# Substitutions in a minibinder against a phosphatase-like domain protein

The target is the beta-lactamase hydrolase-like protein phosphatase-like domain-containing protein from Alteromonadaceae.

Target sequence: MELKQLDDFVYVSGQINKEHVARLAEMGFGHIVCNRPDGEVEDQPGYEQIASEADKYGMSCLYVPIVSSDITATHIRTMSHALKTSKLTLIYCRSGNRSTIMWALCSVAAGEPVDEVIKRARNAGFDVSKALSPFSS

Starting binder sequence: SSEERLERMRDLFRIFVVVPFAAMGLFSEEGFEEVFERAWEAMMNDPDARRKFEEAYELFEESLEED

Backbone model:
């Protein structure tokens, strides 16, 4: 499990499994957001499997599946609310890229400078500059 | 299909409108749809604006394909 830090409370990773959930709990994580639609690949751990495991440790979960052709303002609002917590939060998808783009859009919507958001994503190994192009000047 | 692509472009444009409104603290769910529809129509009827949006749409799609 490769956790990459995006900001003080938000970390991103690729796909996780039940054993990773136990480790996240030990590290003090309180919230998991899944951005990966169930069924992208045959042996993919499903969201309910992860959520059920997280519940055993008192962790909350949220399912905000993101397909590149289906990103909506509702996704941004839902994700923004999920990220406004003082809990350590893991967001994940297949590789972390979709989750980082969602975090980036939410951060800009919260008023963070675009250049700082791009820098933080790059430090975590992700390039969000293309996704944020309409907001750059 | 071209119709499906247009609908995806429209969904993304909605995000392009909502993000700066939220950053300015101006967003409310009530009335947002009227603001969006007017902005969409204005963009679609302005060749320069449409070209710029279509370029941003292609960049956004590329960024998500890296996953």
């Amino acid at each position: 499990m490769e956790l990459k830090q995006l900001d003080d409370f938000v970390y991103v990773s690729g796909q996780i499994n039940k054993e990773h959930v136990a480790r996240l709990a030990e590290m003090g994580f309180g919230h998991i957001v899944c951005n990966r639609p169930d069924g992208e690949v045959e042996d993919q751990p499903g969201y309910e499997q992860i959520a059920s495991e997280a519940d055993k440790y008192g962790m909350s979960c949220l399912y905000v599946p993101i397909v590149s052709s289906d990103i909506t303002a509702t996704h941004i609002r839902t994700m923004s609310h999920a990220l406004k917590t003082s809990k350590l939060t893991l967001i994940y998808c297949r590789s972390g890229n979709r989750s980082t783009i969602m975090w980036a859009l939410c951060s800009v919507a919260a008023g963070e400078p675009v250049d700082e958001v791009i820098k933080r994503a790059r430090n975590a190994g992700f390039d969000v500059s293309k996704a944020l192009s309409p907001f750059s000047s | 299909s071209s119709e499906e692509r247009l609908e995806r472009m429209r969904d993304l444009f909605r995000i392009f409108v909502v993000v700066p409104f939220a950053a300015m603290g101006l967003f409310s769910e009530e009335g947002f749809e009227e603001v969006f529809e007017r902005a969409w129509e204005a963009m679609m009827n302005d060749p320069d604006a449409r070209r710029k949006f279509e370029e941003a749409y292609e960049l956004f799609e590329e960024s998500l394909e890296e996953d």

All structures and outcomes described here come from computation, and none has been measured by experiment.

## 1. A22N

The A22N change seems to hurt predicted binding relative to the starting design, which serves as the initial template. In helix 1 of the binder, A22 rests against target A109, whereas asparagine finds no lasting partner. A larger, polar side chain is probably a poor match for this small nonpolar contact.

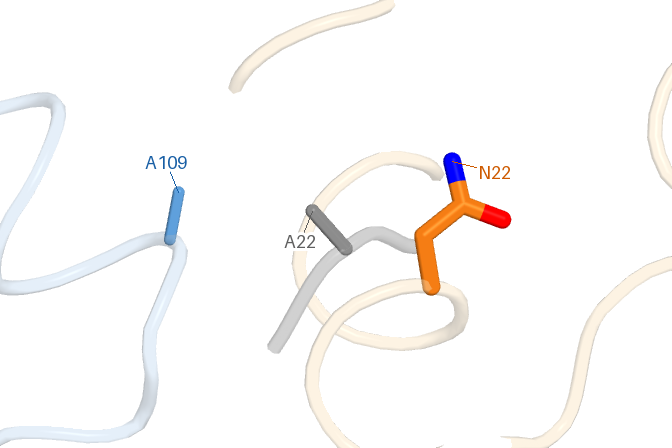
A22N beside target A109, with the old side chain in gray, the new one in orange and target residues in blue. These views use one predicted model apiece and draw its polar contacts as dashes; the text goes by what most predictions agree on, which may be fewer bonds.

## 2. F60K

As a result of F60K, much of the predicted affinity is lost. F60 extends from binder helix 3 into a hydrophobic patch formed by target I71, I101, L105 and A131. With lysine there, the binder can no longer be placed reliably on the target. The likely cost is twofold: the ring's packing disappears, and a charge faces nonpolar surroundings.

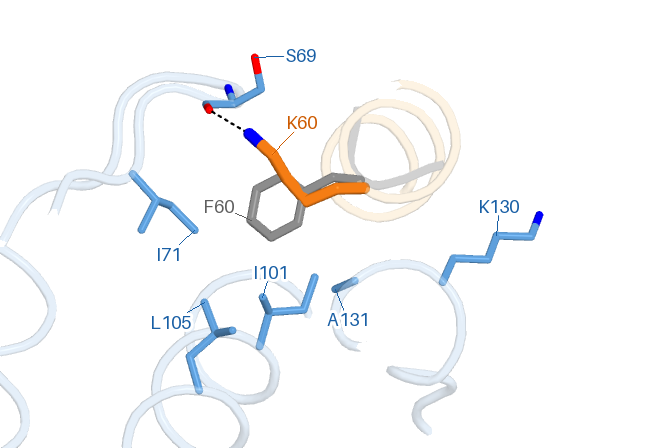
F60K among target I71, I101, L105 and A131.

## 3. S63I

Introducing S63I into the binder decreases its predicted affinity. S63, in helix 3, touches target A131 and makes a backbone hydrogen bond to target N97. Isoleucine keeps these and reaches target I101 and K130, but binder F60 loses target I101 and L105, and binder E62 loses its salt bridge to K130. The added bulk appears to disturb its neighbors.

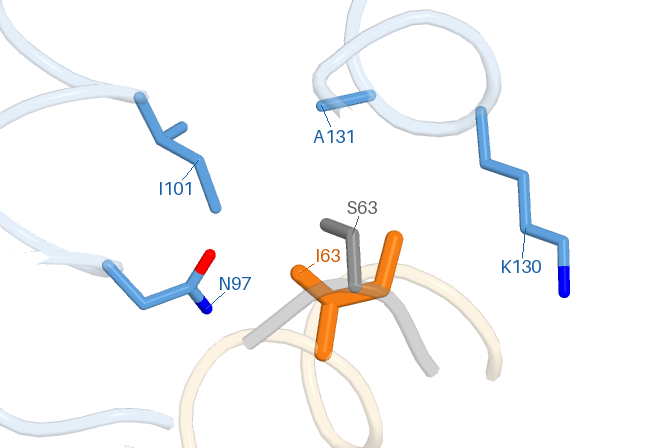
S63I with target N97, I101, K130 and A131.

## 4. F27W+S63I+D67K

The F27W+S63I+D67K change seems to hurt predicted binding severely, leaving no dependable model of the complex. In the template, loop residue F27 lies against target R77, while the terminal D67 pairs with target R94 and R98 and hydrogen-bonds to S95. Lysine would plausibly be repelled by those arginines, although S63I is already unfavorable alone and the further damage cannot be assigned to one substitution.

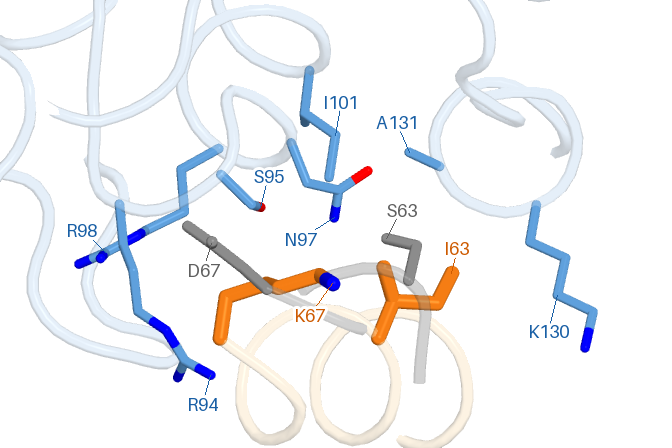
D67K and S63I near target R94, S95, N97, R98 and A131.

## 5. S63K

As a result of S63K, computed affinity falls sharply. Serine fits against target N97 and A131, but the lysine variant has no well-defined binding position. Together with S63I, this suggests that space is limited here, and a charge near target K130 may add to the penalty.

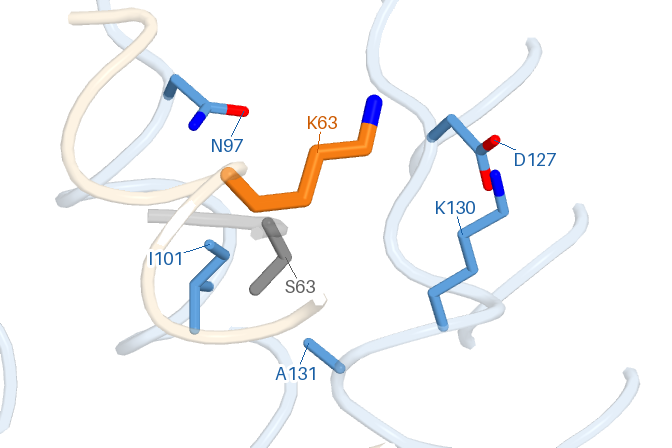
S63K with target N97, D127, K130 and A131.

## 6. L59V

Introducing L59V into binder helix 3 lowers predicted affinity. Valine touches target K130, as leucine does, but the salt bridges from binder E62 and E66 to that lysine disappear. Leucine's longer side chain may support the hydrocarbon part of K130 and so hold its charged tip near the glutamates.

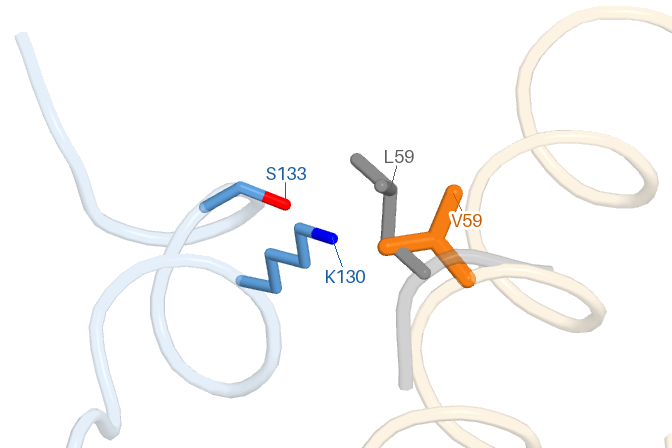
L59V beside target K130 and S133.

## 7. D11N

The D11N change seems to help predicted binding. In helix 1, binder D11 places a negative charge close to target D70. Asparagine has nearly the same shape but is neutral, and it forms a hydrogen bond with D70. Exchanging repulsion for attraction probably explains the gain. This variant becomes the template.

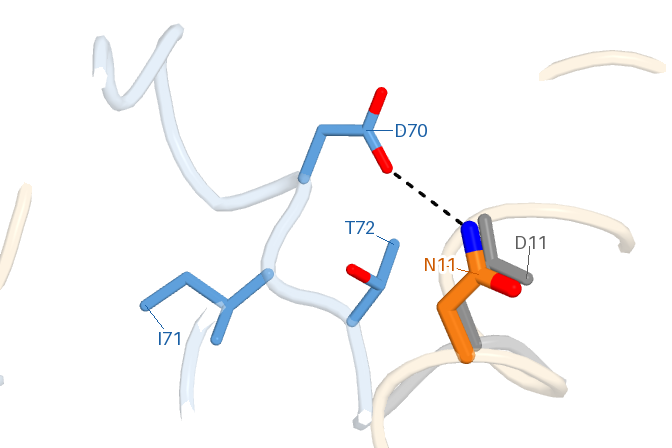
D11N with target D70, I71 and T72.

## 8. A39E+L59T+E62D

As a result of A39E+L59T+E62D, predicted affinity is reduced. Binder position 39, in helix 2, has no persistent target contact in either form. T59 still touches target K130, but the shorter D62 loses the salt bridge to it. In helix 1, V19 also parts from target V108 and F135, and A22 from target A109. The individual contributions cannot be separated.

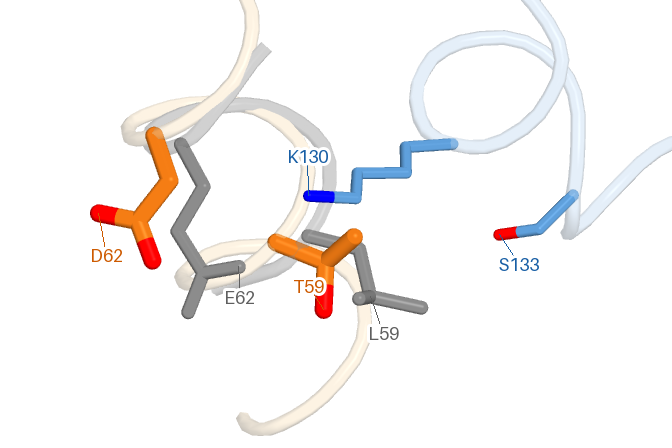
L59T and E62D near target K130 and S133.

## 9. I15F

Introducing I15F into the binder greatly decreases its modelled affinity. I15, in helix 1, lies along target I71, T72 and A73; phenylalanine instead reaches target I76, L105, A109 and F135. Binder Y57 gains a hydrogen bond to target S69, but N11, P20 and A22 lose their contacts with target D70, F135 and A109, respectively. The ring seems to make room for itself by unseating the helix.

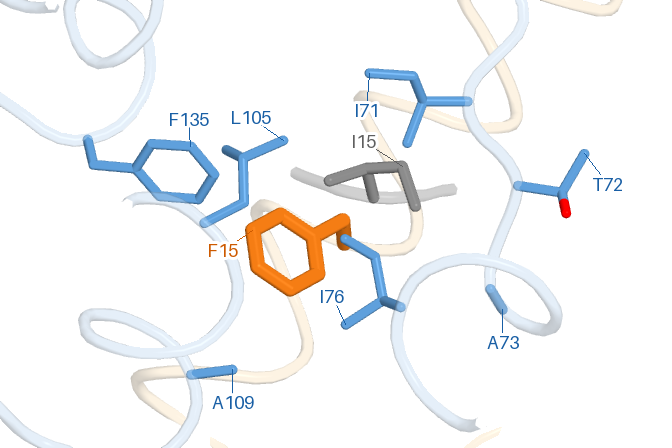
I15F among target I71, T72, A73, I76, L105, A109 and F135.

## 10. L59I

The L59I change seems to do little to predicted binding, and the template keeps leucine. Isoleucine maintains the contact with target K130. Binder E62 loses its salt bridge to K130, while binder D67 gains packing against target R94. Unlike L59V, this variant spares the E66 salt bridge, which hints that the E62 bridge alone is dispensable.

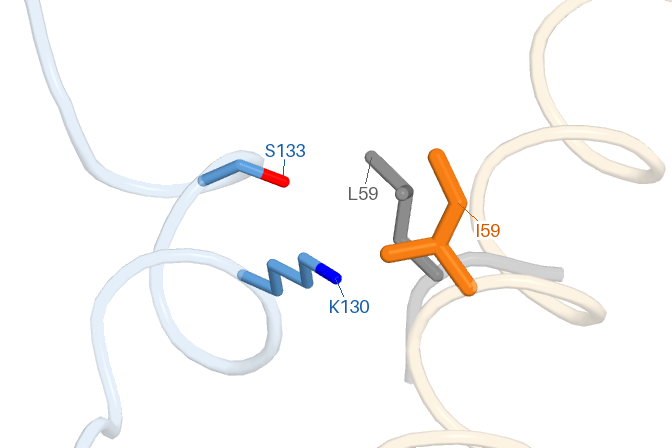
L59I beside target K130 and S133.

## 11. A23L+F60I+E65K

As a result of A23L+F60I+E65K, predicted affinity drops steeply, and no reliable binding mode emerges. In the template, A23 of helix 1 sits close enough to target A109 for a hydrogen bond between their backbones, while E65 of helix 3 has no stable partner. Leucine may crowd that close approach, and isoleucine may underfill the patch occupied by F60, but neither is tested alone.

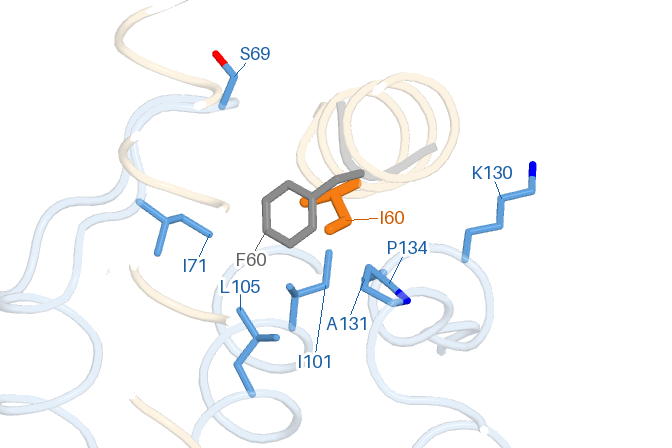
F60I among target I71, I101, L105 and A131.

## 12. F16W+F60E+D67Y

Introducing F16W+F60E+D67Y greatly decreases predicted affinity and leaves the binder's placement uncertain. The variant enlarges the helix 1 ring that meets target P134 and F135, puts a carboxylate at the hydrophobic site of binder F60, and removes the charge that pairs with target R98. Any of these could be harmful, though F60K has already suggested that position 60 tolerates charge poorly.

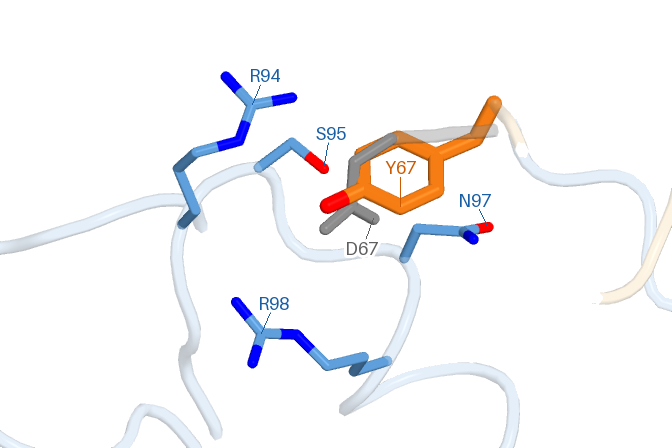
D67Y with target R94, S95, N97 and R98.

## 13. I15A

The I15A change seems to hurt predicted binding. Alanine retains contact with target A73 but not with I71 or T72. Farther along helix 1, binder A22 loses its packing and A23 its backbone hydrogen bond, both with target A109. Taken with I15F, the result suggests that this template needs a side chain of intermediate size to seat the helix.

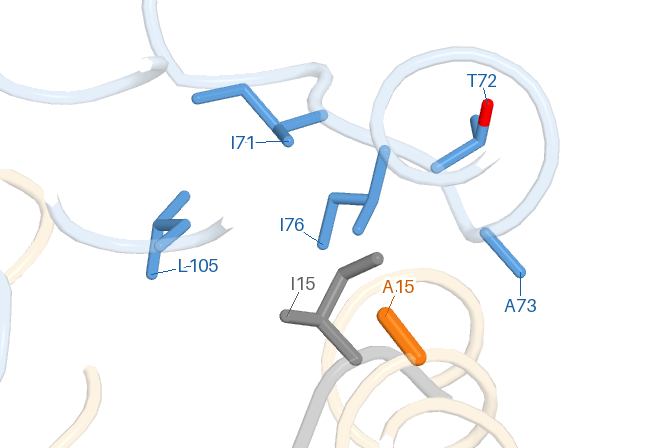
I15A with target I71, T72, A73, I76 and L105.

## 14. S63F

As a result of S63F, a large part of the computed affinity is lost. The variant yields no trustworthy bound structure, so its contacts cannot be compared with those of serine at target N97 and A131. Aliphatic, charged and aromatic replacements have all fared poorly, which points to size as the shared problem.

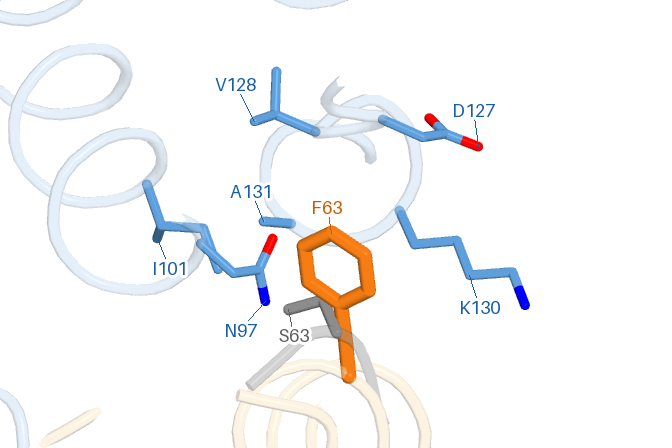
S63F near target N97, I101, D127, K130 and A131.

## 15. L64M

Introducing L64M into the binder increases its predicted affinity. Near the end of helix 3, L64 contacts target S69, R98 and I101. Methionine keeps these and adds target I71, probably because its unbranched, flexible chain reaches farther into the hydrophobic patch. The template now carries D11N+L64M.

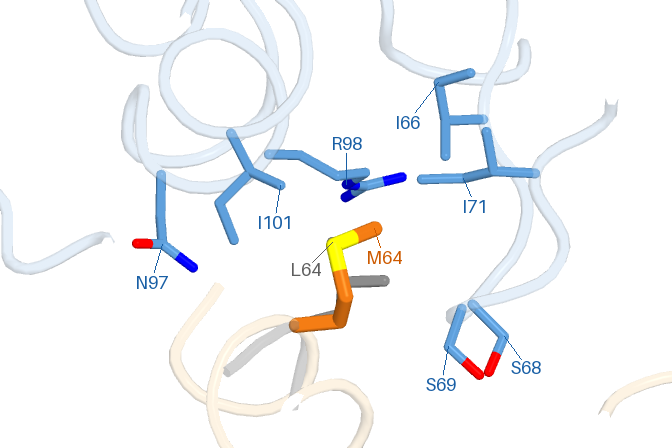
L64M among target S69, I71, R98 and I101.

## 16. E29L+L59E+E62Q

The E29L+L59E+E62Q change seems to weaken predicted binding. E29L removes the salt bridge from helix 2 to target R77, and E62Q removes the one from position 62 to target K130. The new E59 only grazes target K130 and S133, so it apparently replaces neither leucine's packing nor the lost charge pair. Which loss matters most is unresolved.

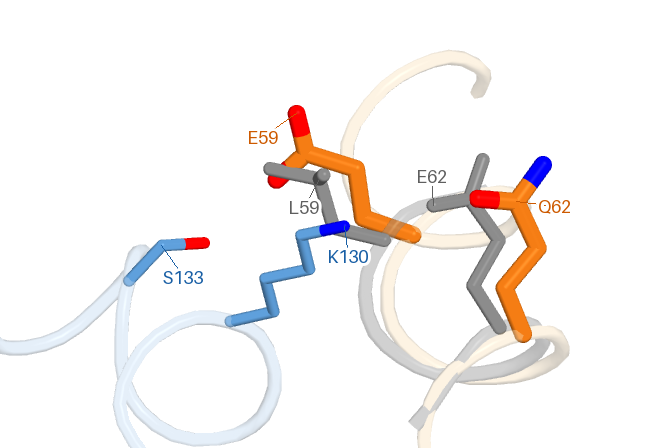
L59E and E62Q near target K130 and S133.

## 17. R14E+V18L+E61I

As a result of R14E+V18L+E61I, predicted affinity is gained. In helix 1, R14 and V18 only brush target A73, whereas E14 settles against it and L18 spans target A73, I76 and R77. In helix 3, E61I trades a hydrogen bond to target S69 for packing against it.

Elsewhere, binder R8 gains contact with target S69 and D70, and binder N11 meets target T72 while giving up its hydrogen bond to D70. Binder E29 loses its salt bridge to target R77, and F60 its contact with target S69. Broader packing seems to outweigh these losses, although no single substitution can be credited. All three join the template.

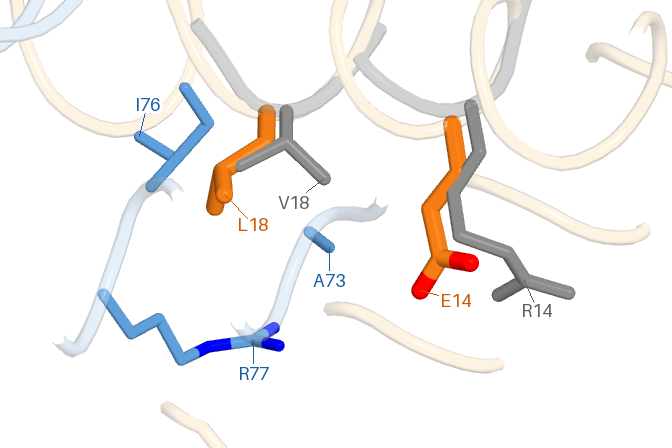
V18L and R14E with target A73, I76 and R77.

## 18. I15A

Introducing I15A into the updated template leaves predicted affinity about unchanged. Isoleucine packs against target I71, T72 and I76, while alanine merely skims T72, A73 and I76. However, binder N11 regains its hydrogen bond to target D70, and target I71 gains a backbone hydrogen bond with binder L12 and packing with binder M64. These may offset a loss that was costly in the earlier template. I15 is retained.

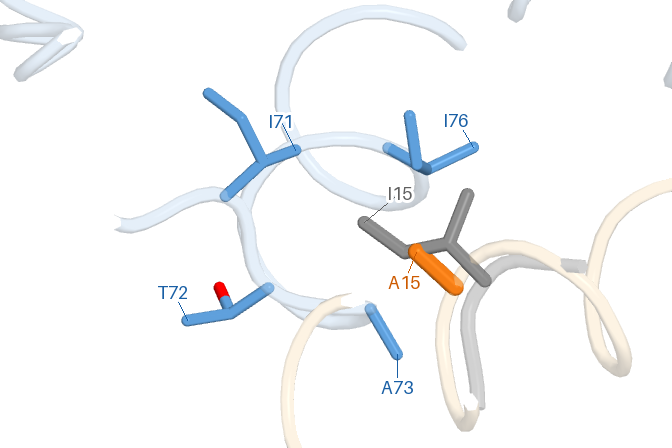
I15A with target I71, T72, A73 and I76.

## 19. R8K+M9L+S63A

The R8K+M9L+S63A change seems to have little effect on predicted binding and is not adopted. In helix 1, K8 hydrogen-bonds to target S69 in place of arginine's packing against S69 and D70, while position 9 makes no lasting contact either way. A63 preserves the backbone hydrogen bond to target N97 and the contact with A131, suggesting that small size matters more here than the hydroxyl.

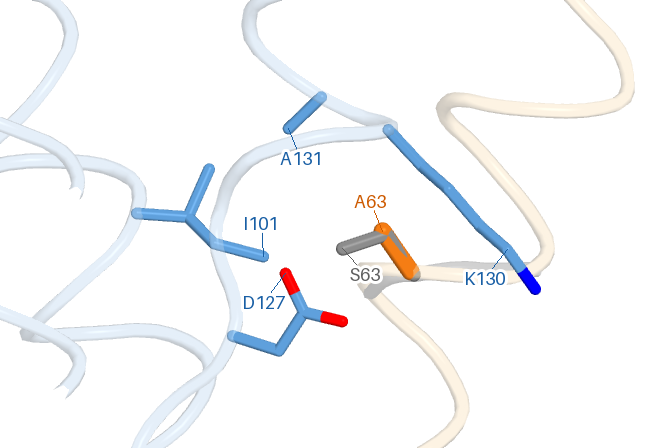
S63A near target I101, D127, K130 and A131.

## The resulting design

The best design carries D11N+R14E+V18L+E61I+L64M. It is predicted to bind far better than the starting design, and its interface is modelled with confidence.

Final binder sequence: SSEERLERMRNLFEIFVLVPFAAMGLFSEEGFEEVFERAWEAMMNDPDARRKFEEAYELFIESMEED

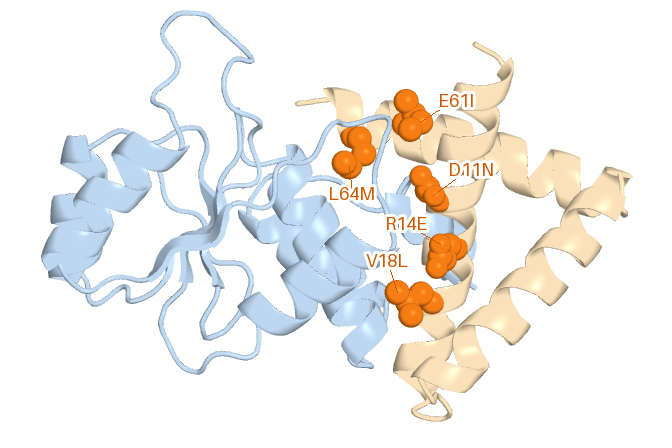
The final complex, with the target in pale blue, the binder in pale orange and side chains that differ from the start as orange spheres.

## What the target wants from a binder

The predictions favor an interface carried by binder helices 1 and 3. On helix 3, they favor phenylalanine at 60 against target I71, I101, L105 and A131, flexible methionine at 64, and a small residue at 63. Leucine or isoleucine at 59 and glutamate at 66 suit target K130. The terminal D67 complements target R94, S95 and R98, although it is never varied alone.

On helix 1, they favor a neutral amide at 11 near target D70 and isoleucine at 15, where alanine is tolerated in only one of the templates tested. Binder F16, V19, P20, A22 and A23 cover the nonpolar surface around target A109 and F135. Binder E14, L18 and I61 are favored as a group.

The changes to avoid, by the same predictions, are charge at binder position 60, bulk at 63, an aromatic ring at 15, a shortened side chain at 59, asparagine at 22 and an acid facing target D70.